# A nanobody against a YjbQ family protein

The binder covered an exposed strand at the start of the target chain, the loop after it and one face of a neighbouring helix. The target was a YjbQ family protein from Candidatus Micrarchaeota. All structures and binding outcomes here were computed, and none was measured.

Target: MEFFVSTKKKVELIDITEQVEGFVERSGVKTGACLVYAPHATAAVIINEFEPNLQSDFERVFEKMLPGGGYMHDKIDDNASAHLLSGILGSGRTIPVQDGRLALGTWQRIIFCEFDGPRAKRDITVTVMKV

Starting nanobody: QVQLQESGGGLVQPGGSLRLSCAASGRTENTIAMGWFRQAPGKGREFVASIRIYSGKTDYTDSVKGRFTISRDNAKNTMYLQMNNLKPEDTATYYCARSLILNIDNLEEDFDHWGQGTQVTVSS

A model of the two together, with the target as the first chain:
Amino acid sequence: MEFFVSTKKKVELIDITEQVEGFVERSGVKTGACLVYAPHATAAVIINEFEPNLQSDFERVFEKMLPGGGYMHDKIDDNASAHLLSGILGSGRTIPVQDGRLALGTWQRIIFCEFDGPRAKRDITVTVMKV
Amino acid sequence: QVQLQESGGGLVQPGGSLRLSCAASGRTENTIAMGWFRQAPGKGREFVASIRIYSGKTDYTDSVKGRFTISRDNAKNTMYLQMNNLKPEDTATYYCARSLILNIDNLEEDFDHWGQGTQVTVSS
Repeated sequence: MEFFVSTKKKVELIDITEQVEGFVERSGVKTGACLVYAPHATAAVIINEFEPNLQSDFERVFEKMLPGGGYMHDKIDDNASAHLLSGILGSGRTIPVQDGRLALGTWQRIIFCEFDGPRAKRDITVTVMKV
Repeated sequence: QVQLQESGGGLVQPGGSLRLSCAASGRTENTIAMGWFRQAPGKGREFVASIRIYSGKTDYTDSVKGRFTISRDNAKNTMYLQMNNLKPEDTATYYCARSLILNIDNLEEDFDHWGQGTQVTVSS
């Protein structure tokens, strides 16, 4: 199953946890794993706390890693640091499913990270696997 | 394909109430948000209300806050708009719409499927 987010800034973090929980519920899988995957070379999926001050800190750190110039790929697309962040952080996460729910810790949220926005539609794929 | 069918429009006096329904059928499993828009004669289509399917979060345009309530019955796959204290300026064709986008800005372009509309007329 898939859904989309719309990003408005160059760097943006979006909490997608509730939507992924909804897909797990609709799947009817009680015990298994859930793959959350962003098929984009300039975006990532992370698991962390979604707290406004921490989100501002993430954005600031990512913005410091995005300055142009000095990267060889910038001679082609002018977004080399977005590709590097995507590669470093990863495009997807696998989360256990227990009792029909995501087995997330109290402070864990599923966060979509944009590094090369704005983008009108960023697709996110959710696959729920039974074990 | 998803299909949307509005019902519940009609003629009502100022101060009256109507409840609009939007029945969704076909490919509905990917629906992320639903909303109501309206279009008065000679005007563009404007946002009225939206609801996120899983979180239940709602948004309203300012002119309807406190008077209109959007809701959804998951078992019937039906969205509702309860319209209370209706005013002549609420006269319009009302359209239901659905979105596959999680963080909508309530713009027409955020919605990919639309119903054919139902007329609401509030006599002055």

Numbering is sequential along each chain, without an antibody numbering scheme. Mutations always belong to the nanobody, and each variant was built from and compared with the current lead, initially the starting design.

## I32->V

In CDR1, I32 rested against the target's F3, Q19 and F23. With valine, computed binding went up, and this variant became the lead. The shorter side chain kept F3 and Q19 but lost F23, while the binder's E29 lost its backbone hydrogen bond to target R26. These losses leave the gain unexplained.

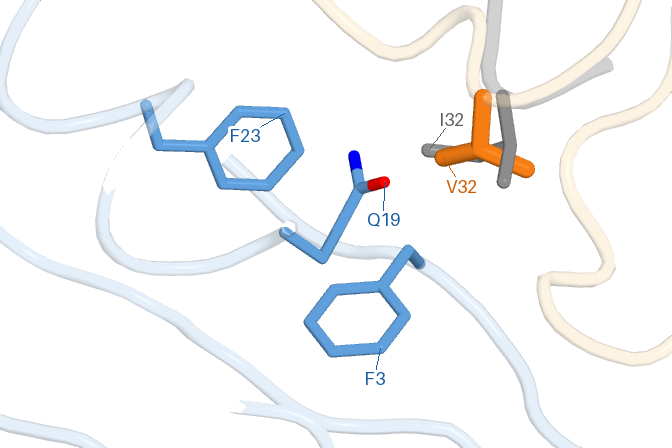
I32->V beside target F3, Q19 and F23, with the old side chain gray, the new one orange and target residues blue. Dashes in these pictures mark polar contacts in a single prediction; the description keeps to bonds found in a majority of the models.

## R52->E, S55->T and F111->Y

In CDR2, S55 grazed target E18; neither R52 nor CDR3's F111 had a steady partner. The variant was predicted to bind more tightly, so all three mutations were carried forward. T55 packed against E18, perhaps helped by its extra methyl group. Binder Y54 also reached E18, and N30 hydrogen-bonded to the backbone of target E2. No single mutation can be credited.

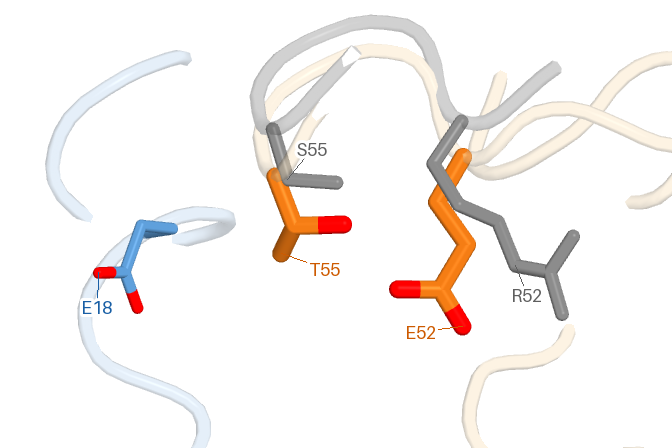
S55->T and R52->E, shown with target E18.

## V32->I, Y54->F and D110->E

V32 touched target F3 and Q19, Y54 lay across helix residues E18, Q19, G22 and F23, and CDR3's D110 had no lasting contact. The modelled interaction got stronger, making this the current lead. F54 added packing on target R26, the restored I32 kept valine's partners, and E110 brushed target S6. Glycine has no side chain, so G22 plausibly left room for a flat, nonpolar ring.

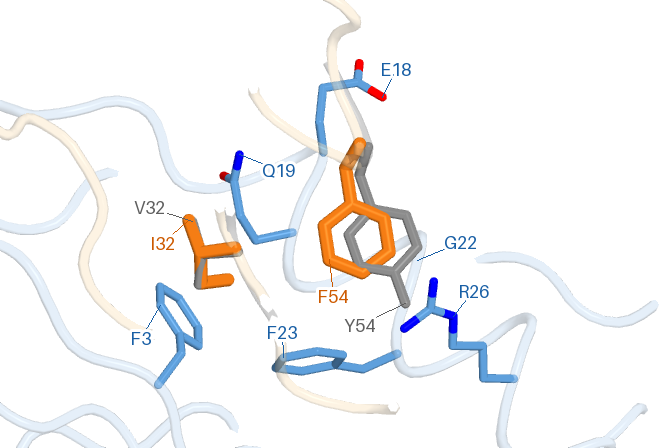
Y54->F and V32->I with target F3, E18, Q19, G22, F23 and R26.

## F54->T, L100->V and N103->E

F54 spanned the helix. In CDR3, L100 paired with the backbone of target F4, while N103 hydrogen-bonded to target E12 and the S6 backbone and touched I14. Computed binding fell sharply. V100 kept its contacts, but T54 reached only E18, and E103 exchanged asparagine's hydrogen bonds for a backbone bond to target K8. Either change could have been costly.

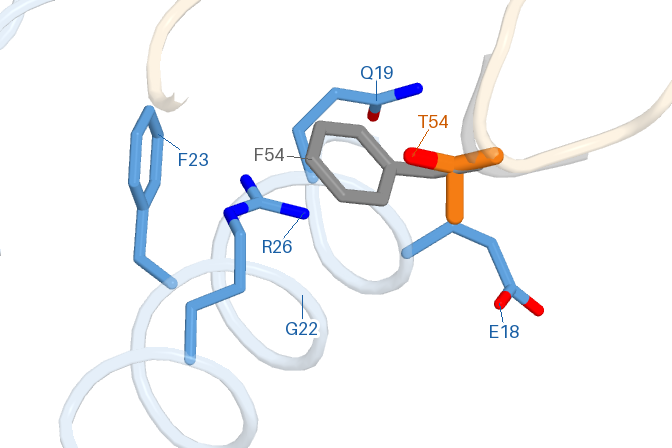
F54->T with target E18, Q19, G22, F23 and R26.

## N30->F, I32->W and F54->Y

CDR1's N30 touched target M1 and bonded to the E2 backbone; I32 sat on F3 and Q19, and F54 on the helix. This combination was predicted to weaken binding greatly. F30 and W32 both reached target F23, leaving Y54 only a hydrogen bond to R26. Earlier leads had accommodated tyrosine, so the bulky newcomers may have crowded it out.

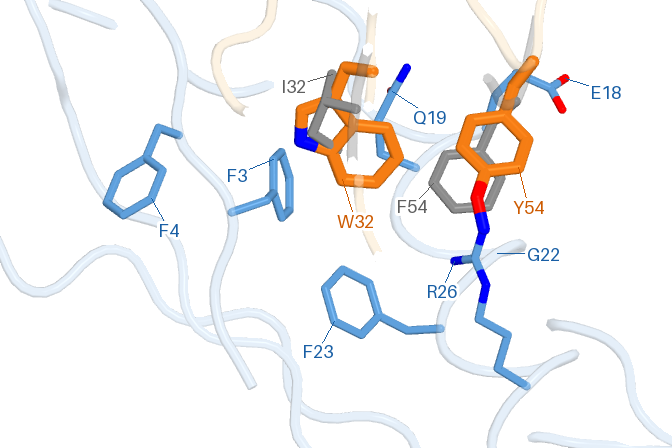
F54->Y and I32->W with target F3, Q19, F23 and R26.

## I101->W

CDR3's I101 nestled against target F4, V5, S6 and K121. The tryptophan variant was predicted to bind more weakly. W101 gained a hydrogen bond to the backbone of target A120, but both it and binder L102 lost V5. The large ring probably fitted less closely against the strand.

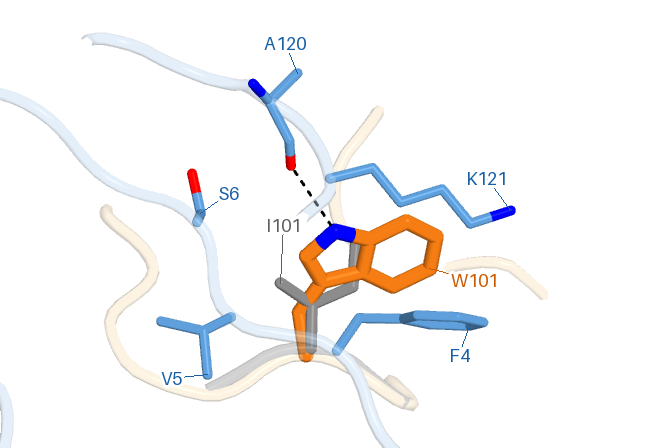
I101->W with target F4, V5, S6, A120 and K121.

## E52->I, F54->I and D105->Y

E52 skimmed target Q19, F54 covered the helix, and CDR3's D105 formed a salt bridge with target K8. The modelled interaction became much weaker. I52 had no steady partner, I54 missed E18 and F23, and Y105 merely packed on K8. Reduced helix coverage and the missing charge pair were both plausible causes.

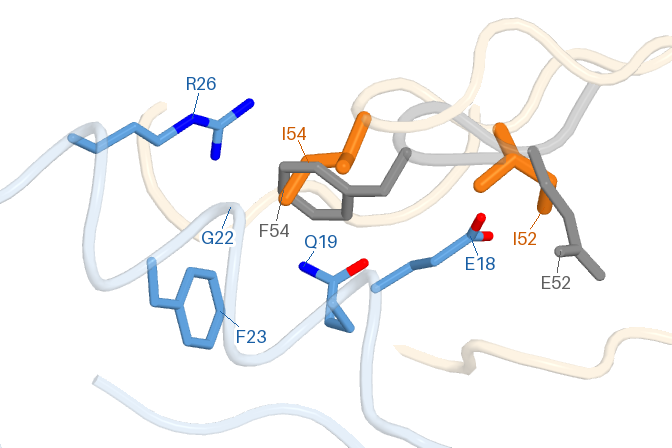
F54->I and E52->I with target E18, Q19, G22, F23 and R26.

## E52->H, N103->D and I104->M

E52 lightly touched target Q19, as I104 did S6 and K8, while N103 bonded to S6 and E12. Computed binding dropped steeply. H52 and M104 made no steady contacts, and D103 put a negative charge near E12. Aspartate resembles asparagine in shape but lacks its hydrogen-bond donor, so a favorable pairing may have become repulsive.

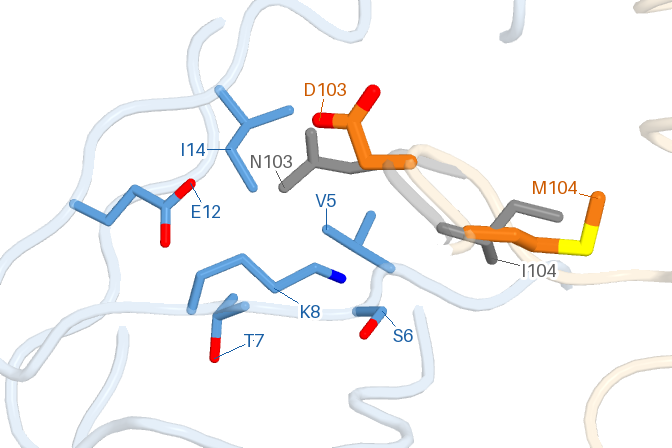
N103->D and I104->M with target S6, K8, E12 and I14.

## E29->K, I32->T and L102->F

E29 contacted target M1 and R26, and I32 contacted F3 and Q19. L102 paired with the F4 and S6 backbone and packed on V5 and Q19. The variant was predicted to bind far more weakly. K29 preserved its contacts, but polar T32 only grazed F3, and F102 traded V5 for F3 and I14. Backbone pairing survived, which suggested poorer side-chain fit.

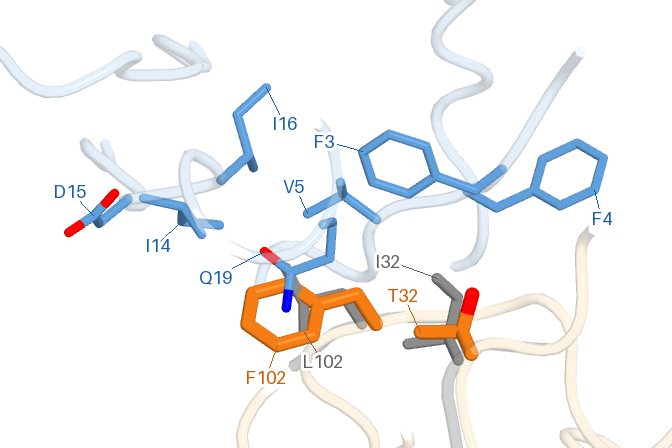
L102->F and I32->T with target F3, V5, I14 and Q19.

## T28->K, F54->L and I101->L

CDR1's T28 brushed target R26, F54 lay along the helix, and I101 touched F4, V5, S6 and K121. Computed binding went down. K28 had no steady partner, L54 kept only Q19, and L101 lost V5. Both leucines were hydrophobic like their predecessors, so shape probably mattered too.

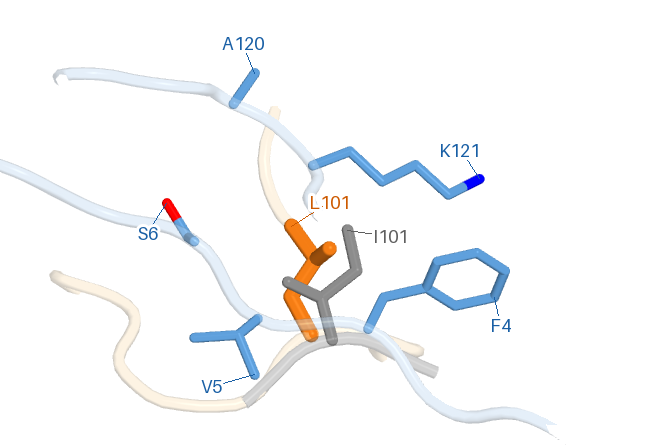
I101->L with target F4, V5, S6 and K121.

## I32->M, F54->N and T55->N

I32 packed on target F3 and Q19, F54 on the helix face, and T55 on E18. These mutations were predicted to weaken binding substantially. M32 retained both partners, whereas N54 held only Q19 and N55 scarcely reached E18. The small polar side chains likely left too much helix uncovered.

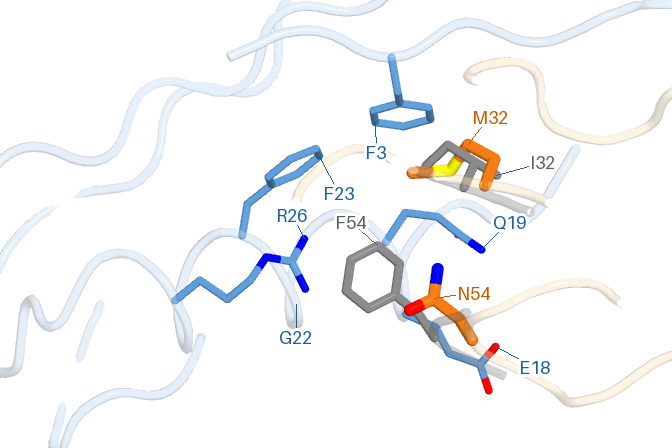
F54->N and I32->M with target F3, E18, Q19, F23 and R26.

## I32->L, F54->W and L102->V

I32 and L102 adjoined target F3 and V5, respectively, and shared Q19 with the helix-covering F54. The modelled interaction weakened greatly. W54 lost target F23, but L32 picked it up, and V102 added F3. With so much preserved, the contacts did not explain the size of the drop.

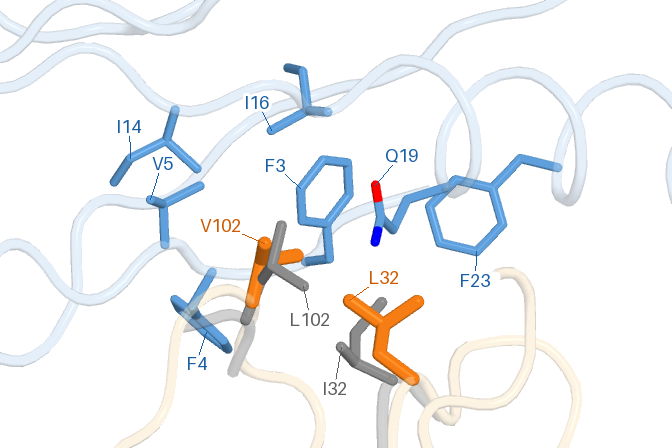
L102->V and I32->L with target F3, V5, Q19 and F23.

## I104->W

I104 made only glancing contact with target S6 and K8. Tryptophan lowered computed binding. It just brushed K8, while binder I101 lost target F4 and V5 and L102 gained F3 and I16. The added bulk may have shifted CDR3 along the strand.

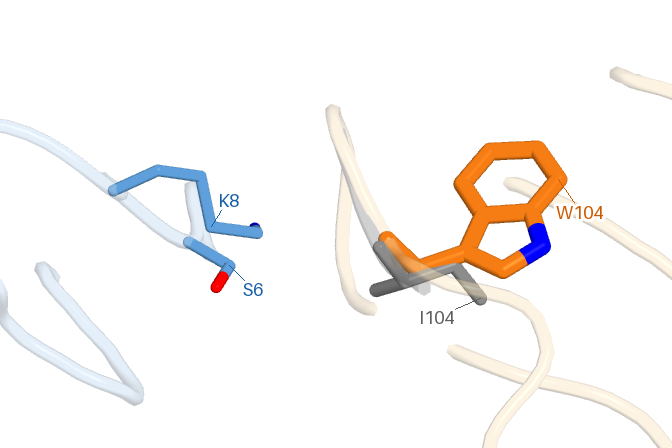
I104->W with target S6 and K8.

## L100->P

L100 packed on target F4 and hydrogen-bonded to its backbone. Computed binding was essentially unchanged, and the current lead stayed. P100 retained both interactions. Proline lacks a backbone NH, so this bond presumably used the binder's carbonyl oxygen.

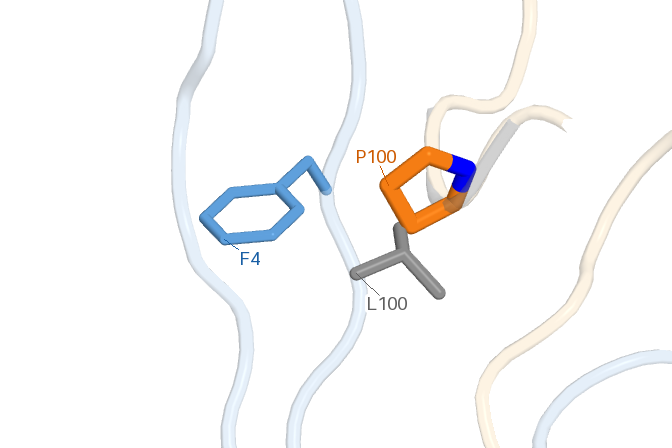
L100->P with target F4.

## F54->L, I101->Y and D105->F

F54 covered the helix, I101 lay against the strand, and D105 paired with target K8. The variant was predicted to bind much more weakly. L54 kept only E18 and Q19, Y101 lost V5 and S6, and F105 replaced the salt bridge with packing on S6 and K8. Any of these could have contributed.

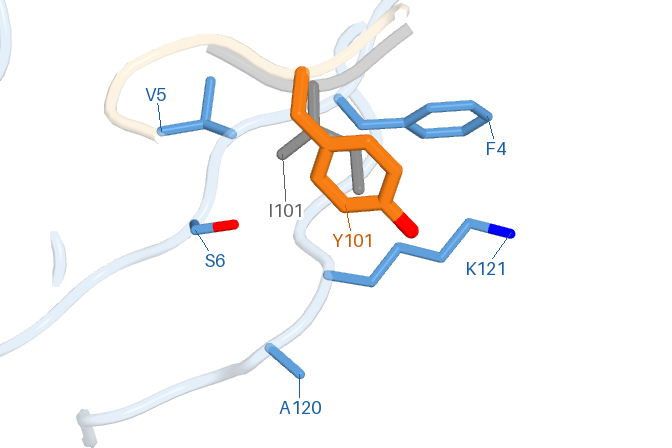
I101->Y with target F4, V5, S6 and K121.

## What this target wants from a binder

The best design came from the third variant and was predicted to bind far more tightly than the start, with a confidently modelled interface. It carried R52->E, Y54->F, S55->T, D110->E and F111->Y.

Final nanobody: QVQLQESGGGLVQPGGSLRLSCAASGRTENTIAMGWFRQAPGKGREFVASIEIFTGKTDYTDSVKGRFTISRDNAKNTMYLQMNNLKPEDTATYYCARSLILNIDNLEEEYDHWGQGTQVTVSS

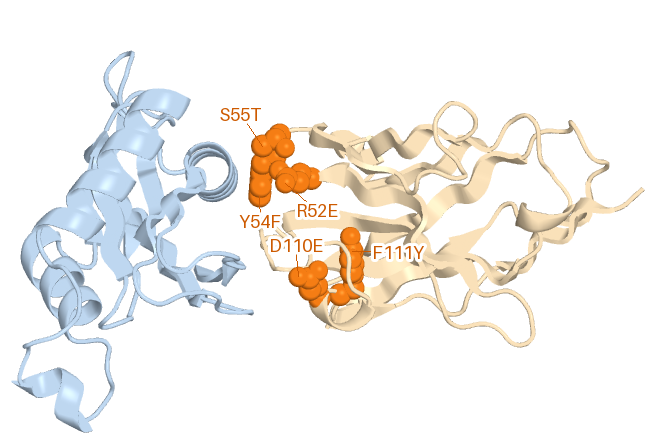
The final complex, with the target pale blue, the binder pale orange and side chains differing from the start as orange spheres.

The predictions favor a CDR3 that pairs with the backbone of target F4 and S6, with isoleucine at binder position 101 and leucine at 102 against V5. Position 100 accepted leucine or proline. Beside the strand, they favor neutral N103 bonding to target E12 and acidic D105 facing K8.

On the helix, they favor phenylalanine at binder position 54, flanked by T55 on target E18. In CDR1, valine or isoleucine at 32 suited target F3 and Q19, while N30 bonded to the E2 backbone.

The clearest thing to avoid is tryptophan at 101 or 104, each of which weakened predicted binding on its own. Small or non-aromatic residues at 54, bulky aromatics in CDR1, an acid at 103 and loss of the charge at 105 also look unfavorable, though each was tested only alongside other mutations.